# Designing a minibinder for a Nematocida protein

The target is the serine-threonine kinase receptor-associated protein from Nematocida.

Target sequence: MEVKHCGQKTAEELEGLILPNDSCTLRYHKKPIKTVKFNHDGDLLFSSCTEASLLVWRVSTGEMLGKYPGHEGAVVGFDINQEDTRIVSAGADRRSNLYDIETGKLMFSFNTVVTTRDVSFTADSRRIVLCTDAIMKEKPKLWVFDAVSGELINQTVIPSTPVAIRATIDNKILYGDTEGSLTLVDERTFGEISSKKVHQSKITSLTPSFCNTYFVSASTDFKSKIIRADNEITPVREFLSDSPNNAARVSPDNRILVSAGGVDARDVTTSTGQGNFNIEFFDCATSKLVGYYKTHFGTVNTLDIHPSGNAIASGGEDGVLHLVKMDDEAFINAPFVTIEENEA

Starting binder sequence: MIKLSLDDFDDEEYRNYKFNDYQKEFLEKFLKKMEELLEKYKDDDDAYDKILDEISEFFLKYFAYHYDGDENSEFYEIVEDLVEELYNKYLN

In silico complex, binder last:
Amino acid sequence: MEVKHCGQKTAEELEGLILPNDSCTLRYHKKPIKTVKFNHDGDLLFSSCTEASLLVWRVSTGEMLGKYPGHEGAVVGFDINQEDTRIVSAGADRRSNLYDIETGKLMFSFNTVVTTRDVSFTADSRRIVLCTDAIMKEKPKLWVFDAVSGELINQTVIPSTPVAIRATIDNKILYGDTEGSLTLVDERTFGEISSKKVHQSKITSLTPSFCNTYFVSASTDFKSKIIRADNEITPVREFLSDSPNNAARVSPDNRILVSAGGVDARDVTTSTGQGNFNIEFFDCATSKLVGYYKTHFGTVNTLDIHPSGNAIASGGEDGVLHLVKMDDEAFINAPFVTIEENEA
Amino acid sequence: MIKLSLDDFDDEEYRNYKFNDYQKEFLEKFLKKMEELLEKYKDDDDAYDKILDEISEFFLKYFAYHYDGDENSEFYEIVEDLVEELYNKYLN
């Protein structure tokens, strides 16, 4: 088992860090992978790519179980309802599709004027919130659809271009924009509750904690942040990576932040750092790097942590979907290692 | 018959932009589409808006499979400027 030295860290600082025990490459996608997520039960993994594929996999076997057809372009994001019965997708083809997970039936297609950037179920699964691009003459918007009837409930123009959106458990909408700001609005009225610049550049992802008490933001400013799930948008922790971040999530036990990213695909051939595509592990209490592994040969676009804390799924510009399984001792219980511990 | 070339544009942003392979392919298709649209709408009072609408649909359809977030928006701004340049040159 080898630990790859990060250019910003010494070999001794990385020795004895968490390493994966087992990995599986899930082969089907041939284009950049945009989003991966486990379902809430943890028996299924979903993945999407730029070639209109939205796939479901069995976690225990790595077997592809099916596809959700209907998009005519990249599926850039999706969300799974709490009951694990529905999946809603965001397409660059100006559609957001709602599917029955088990049967694959397309239940509704929500049409937008321009690209849908991200989508989220409300906590009760009765509504879908989504956000759309600011391109052409169109202003960026938030949209709320009824997930039961398929009807548009409400929409509003917003002052900035959204990248990530999440419905909160208390009927608000939190969105992150291209300028590095998070904005919280009331879901029904769209009245602004608070807005705060939390990053110096584009927010690339926004994920709820497993306990729903905070969110994790990732940004091209090389940082991930833990943001309290309250009305003030309070940053309480930050983590500095070797590369721009595209995705970050905190483990179910709230101990480890996992992040990944890299330079934009346009600039990949000009990158000089080998650590640009690492999956990095940070201790949440100290904000220090405690491990990493390298499985991608290009920018990592997305990652998710299994609800048990024992697996990580990642996907990237190389079109590769990895499922890395870790036992409880390798991930949850790994100790910090002092530099002097391994001296002969 | 209008015949267009990628070398004939004056726009500074276009001349300085570093295009990727999908953007280069799009620009070749864009020129052929613009030749068609300039002829189609040459006598139409709303030509600019109709041409821009058709180019916008063409752009969105093409980049639906080559989605790149904010970089698509940046590139579209260049494309819009090229539409305006061609409209002013040939129809205005």

All structures and binding effects described here are model predictions, not experimental findings.

1. What follows from mutating the binder's glutamate 57 to aspartate and serine 73 to arginine, when Glu57 forms a salt bridge with target Arg94 and Ser73 only grazes target Asp133, Ala134 and Ile135? The pair is predicted to strengthen binding and becomes the running best. Asp57 keeps the bridge, while Arg73 forms a new one with Asp133, despite lying near the target's positive Arg117. That added charge pair is a plausible cause, although neither mutation is tested alone.

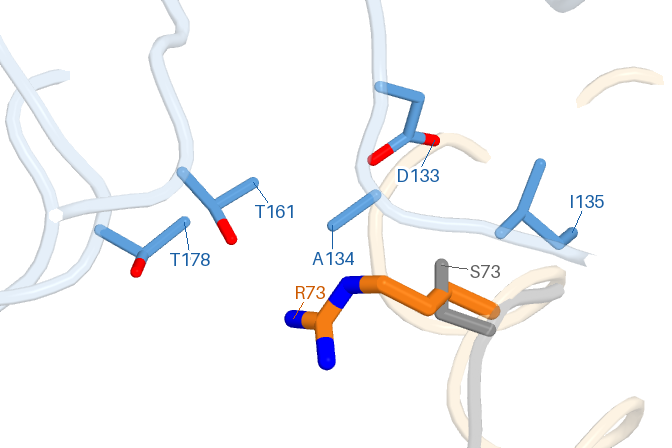
Serine 73 to arginine near target Asp133, Ala134 and Ile135, with the old side chain in gray, the new in orange and target residues in blue. Each close-up shows one of several predicted models, with close polar atoms joined by dashes; the discussion ignores those that don't recur across predictions.

2. The binder's loop residue Tyr67 lies against target Ala74, Val76, Ala92 and Thr115 and hydrogen-bonds to Arg117. How does tyrosine 67 to aspartate fare? It is predicted to be damaging and is dropped. Asp67 forms a salt bridge with Arg117 but packs only against Ala92, and binder Asp70 loses its own bridge to Arg117. The new charge pair probably just replaces an old one, while the ring's packing is lost.

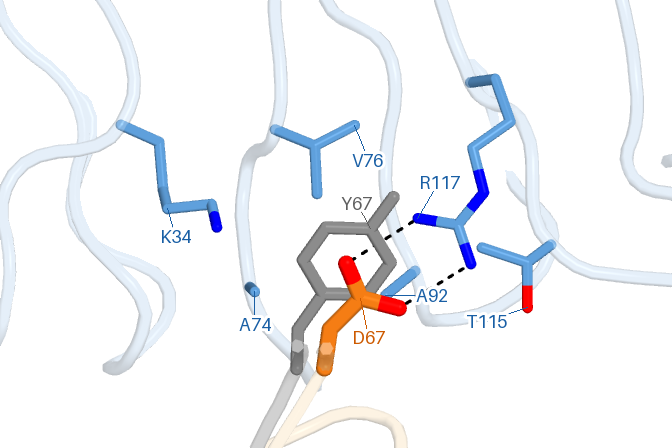
Tyrosine 67 to aspartate among target Ala74, Val76, Ala92, Thr115 and Arg117.

3. What if tyrosine 67 to glutamine, at that same patch, accompanies aspartate 53 to tyrosine, where binder Asp53 pairs with target Lys137? This variant is a poorer predicted binder, so the running best stands. Gln67 touches only Ala92 and Tyr53 finds no lasting partner, though binder Glu80 now bridges to Lys137. Either mutation could be responsible.

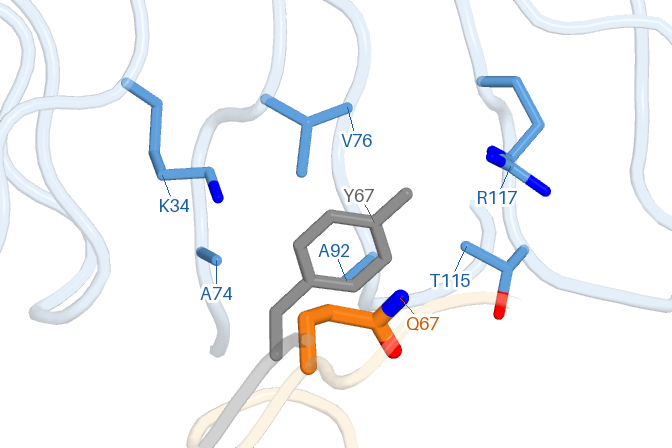
Tyrosine 67 to glutamine beside target Val76, Ala92, Thr115 and Arg117.

4. Binder Tyr76, in helix 4, rests on target Ile135 and Met136. What does tyrosine 76 to phenylalanine do together with tyrosine 67 to aspartate? By the model, the variant is less likely to bind, and it is set aside. Phe76 keeps both contacts, while Asp67 again appears to take Arg117 from Asp70. Since Asp67 is unfavorable alone, it may well account for the result.

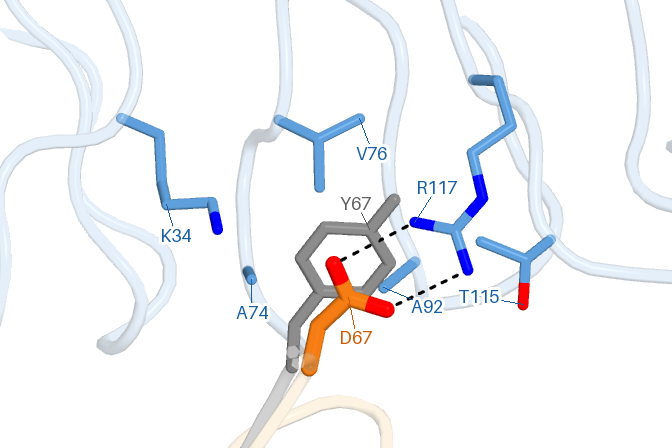
Tyrosine 67 to aspartate near target Ala74, Val76, Ala92 and Arg117.

5. How does serine 56 to leucine affect helix 3 of the binder, where the small, polar serine touches target Met136? The mutation is predicted to be advantageous and joins the running best. Leu56 reaches both Ile135 and Met136. Binder Phe59 and Val79 also settle against Met136, while Leu60 trades it for target Val114. A larger nonpolar side chain probably buries this greasy target loop more fully.

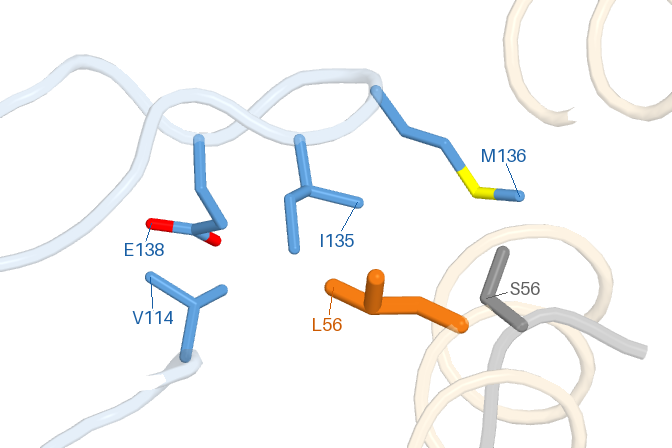
Serine 56 to leucine beside target Val114, Ile135, Met136 and Glu138.

6. Does asparagine 20 to serine matter, in a binder loop with no persistent target contact? It is predicted to be tolerated, with essentially no change, and is not kept. Ser20 makes no steady contact either, which likely explains the indifference.

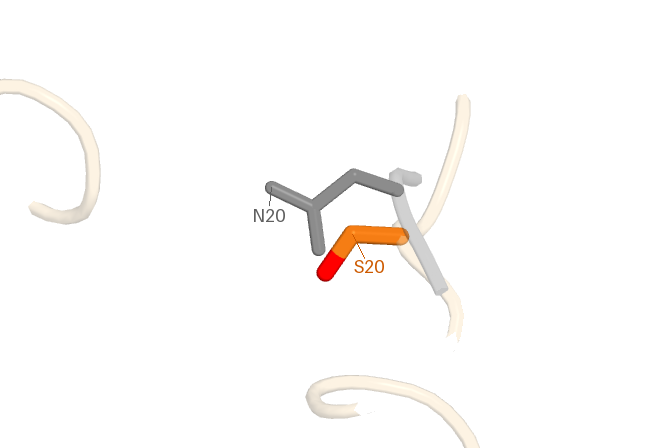
Asparagine 20 to serine, with no target residue near enough to draw.

7. Binder Lys61, in helix 3, only brushes target Arg94. What is the effect of lysine 61 to isoleucine? It is predicted to weaken binding and is discarded. Ile61 is just as marginal a contact, and binder Ala64 slips off target Ala92. These small shifts offer no clear explanation.

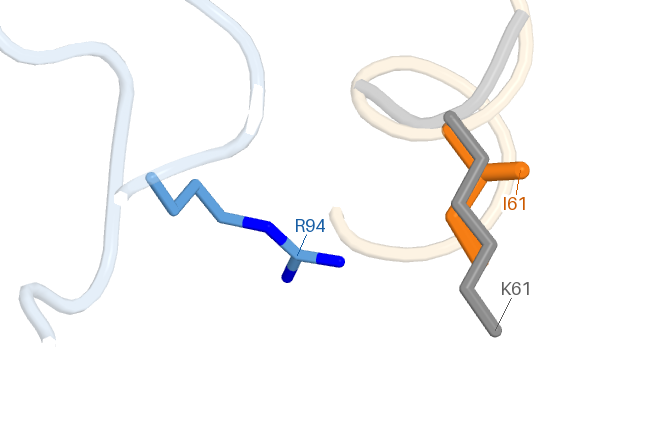
Lysine 61 to isoleucine near target Arg94.

8. What about aspartate 57 to histidine with lysine 61 to proline, altering both the binder's salt bridge to target Arg94 and the lysine at its fringe? The combination is predicted to be severely damaging and goes no further. Neither new residue holds a target contact, and binder Leu56, Phe59 and Leu60 lose some packing. The missing bridge may matter, as may proline's tendency to disrupt a helix, but their effects cannot be separated.

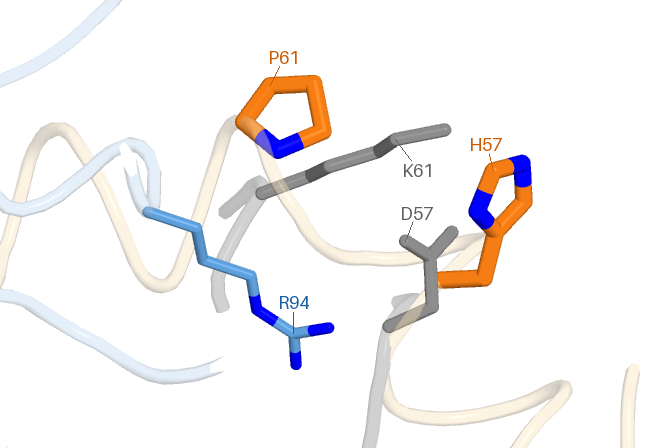
Aspartate 57 to histidine and lysine 61 to proline beside target Arg94.

9. Binder Leu52 sits at the edge of target Met136 and Lys137, while Tyr67 covers the patch around target Ala92. How do leucine 52 to glutamine and tyrosine 67 to asparagine perform? The result is a much poorer predicted binder, also left behind. Gln52 packs against Met136, but binder Phe59 and Val79 leave it, and Asn67 retains only Ala92. Losing the ring is a likely contributor, though Gln52 may share the blame.

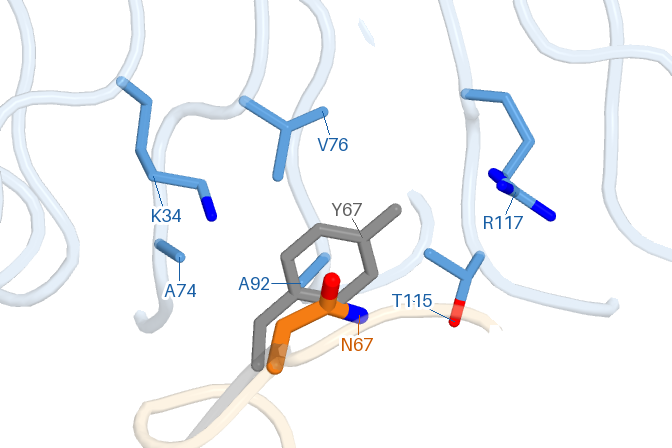
Tyrosine 67 to asparagine among target Ala74, Val76, Ala92, Thr115 and Arg117.

10. In helix 4 of the binder, Asn72 has no regular partner and Glu80 leans on target Met136. What comes of asparagine 72 to histidine plus glutamate 80 to lysine? They are predicted to weaken binding greatly and are not adopted. His72 scarcely reaches target Ile135, Lys80 loses contact, and packing around Met136 thins. Reversing the charge near target Lys137 could be costly, although the mutations are only seen together.

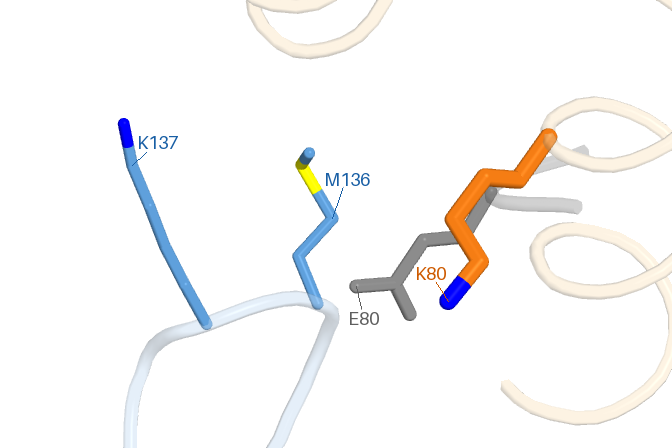
Glutamate 80 to lysine near target Met136 and Lys137.

11. Binder Asp70 bridges to target Arg117 and Lys202, and Tyr67 also bonds to Arg117. What happens with tyrosine 67 to leucine and aspartate 70 to glutamate? The variant is far less likely to bind, by the model, and the running best is unchanged. No reliable bound arrangement emerges, so its contacts cannot be read. Disturbing both partners of Arg117 at once may be the cause.

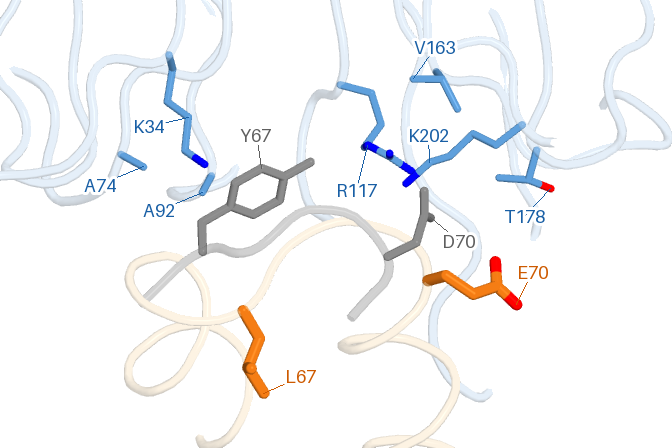
Tyrosine 67 to leucine and aspartate 70 to glutamate, laid onto the earlier design's pose near target Ala92, Arg117 and Lys202.

12. Binder Tyr76 now packs against target Ile135 and hydrogen-bonds to the backbone of Ala134. How does tyrosine 76 to leucine compare? Binding is predicted to weaken, so the tyrosine stays. Leu76 touches Ile135 and Met136 but cannot make that hydrogen bond. Binder Phe59 and Val79 also leave Met136, and Glu71 loses its bridge to target Arg266. Nonpolar contact alone seems not to replace what tyrosine offers.

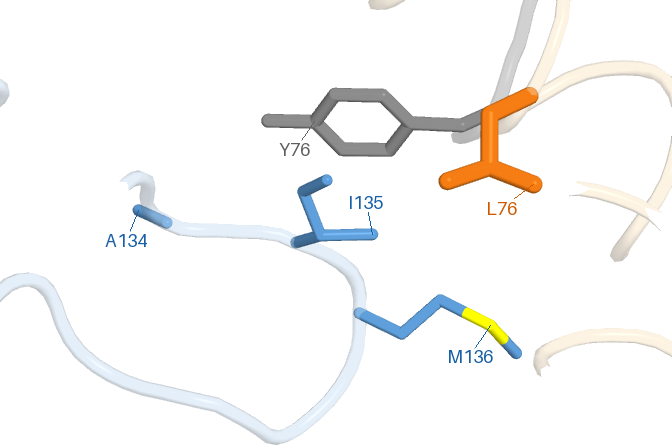
Tyrosine 76 to leucine beside target Ala134, Ile135 and Met136.

13. Binder Leu56 meets target Ile135 and Met136, while Glu71 pairs with target Arg266 near the like-charged Asp264. What do leucine 56 to phenylalanine and glutamate 71 to phenylalanine bring? Together they are predicted to be very damaging, and neither is kept. Phe56 holds only Met136, and Phe71 rests on Arg266 without a charge to pair with it. A poorer fit at 56, the lost bridge or both could be at work.

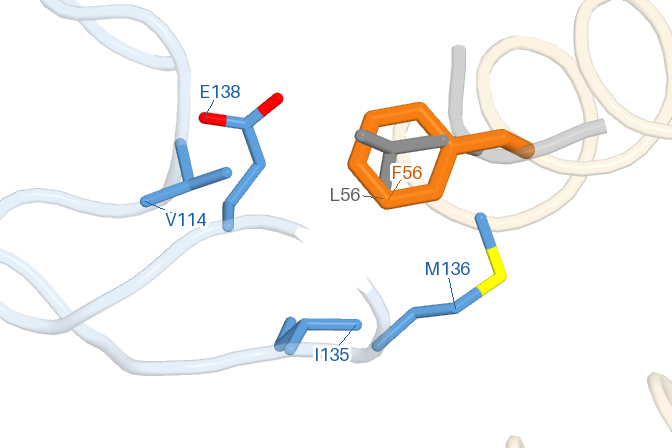
Leucine 56 to phenylalanine near target Val114, Ile135, Met136 and Glu138.

14. What does aspartate 70 to glutamate do alone, at the binder's link to target Arg117 and Lys202? It gives a poorer predicted binder and is dropped. Glu70 keeps both bridges and adds contact with target Thr178, so local contacts do not explain the loss. The longer side chain may shift the binder, since Phe59 and Val79 come off target Met136. The milder setback suggests that Leu67 contributed in variant 11.

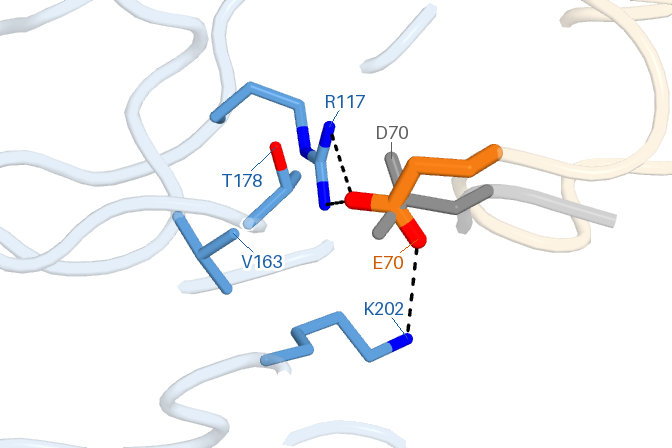
Aspartate 70 to glutamate among target Arg117, Val163, Thr178 and Lys202.

15. Binder Leu52 skims target Met136 and Lys137, and Phe59 packs against Met136. What results from leucine 52 to tyrosine with phenylalanine 59 to leucine? The pair is predicted to be advantageous and becomes the running best. Tyr52 lies against Met136 and Lys137, hydrogen-bonding to the Lys137 backbone and to target Glu138. Leu59 keeps Met136, and binder Tyr48 engages Lys137. The wider grip probably outweighs Asp53 losing its bridge to Lys137 and Leu56 shifting from Ile135 and Met136 to Glu138, though neither mutation is isolated.

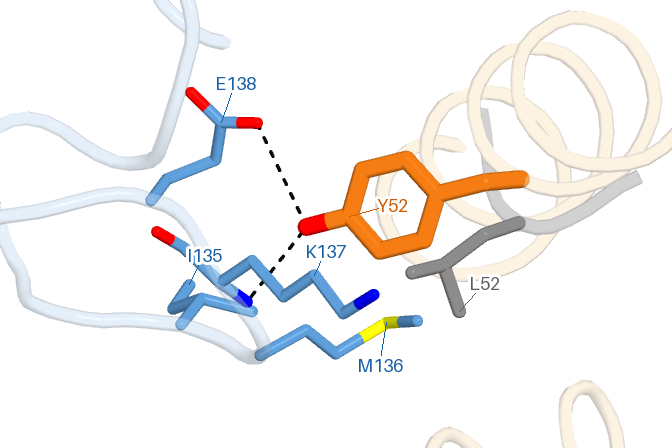
Leucine 52 to tyrosine beside target Ile135, Met136, Lys137 and Glu138.

The best design overall is variant 15, which carries Tyr52, Leu56, Asp57, Leu59 and Arg73. It is a far better predicted binder than the start, with a confidently modelled interface.

Final binder sequence: MIKLSLDDFDDEEYRNYKFNDYQKEFLEKFLKKMEELLEKYKDDDDAYDKIYDEILDFLLKYFAYHYDGDENREFYEIVEDLVEELYNKYLN

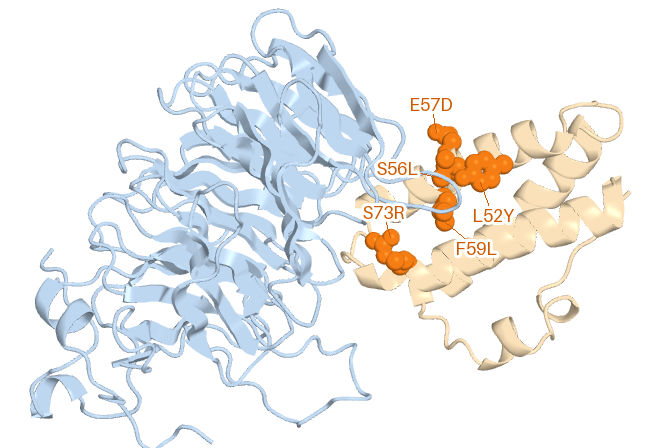
The final complex, with the target pale blue, the binder pale orange and side chains that differ from the start as orange spheres.

For this target, the predictions favor covering the loop from Ile135 to Glu138 with binder leucines at 56, 59 and 60 and tyrosines at 48, 52 and 76, which offer both packing and hydrogen bonding. They also favor tyrosine at binder position 67, spanning target Ala74, Val76, Ala92 and Thr115 and bonding to Arg117. Nearby, the backbone of binder Ala64 pairs with that of target Ala74.

Around these contacts, the predictions favor complementary charges on the binder: an acid at 57 for target Arg94, aspartate rather than glutamate at 70 for Arg117 and Lys202, and arginine at 73 for Asp133. They disfavor smaller, nonaromatic residues at 67, leucine at 76 and isoleucine at 61. Proline within helix 3 and removal of the acids at 57, 71 or 80 also look risky, although those changes appear only alongside others.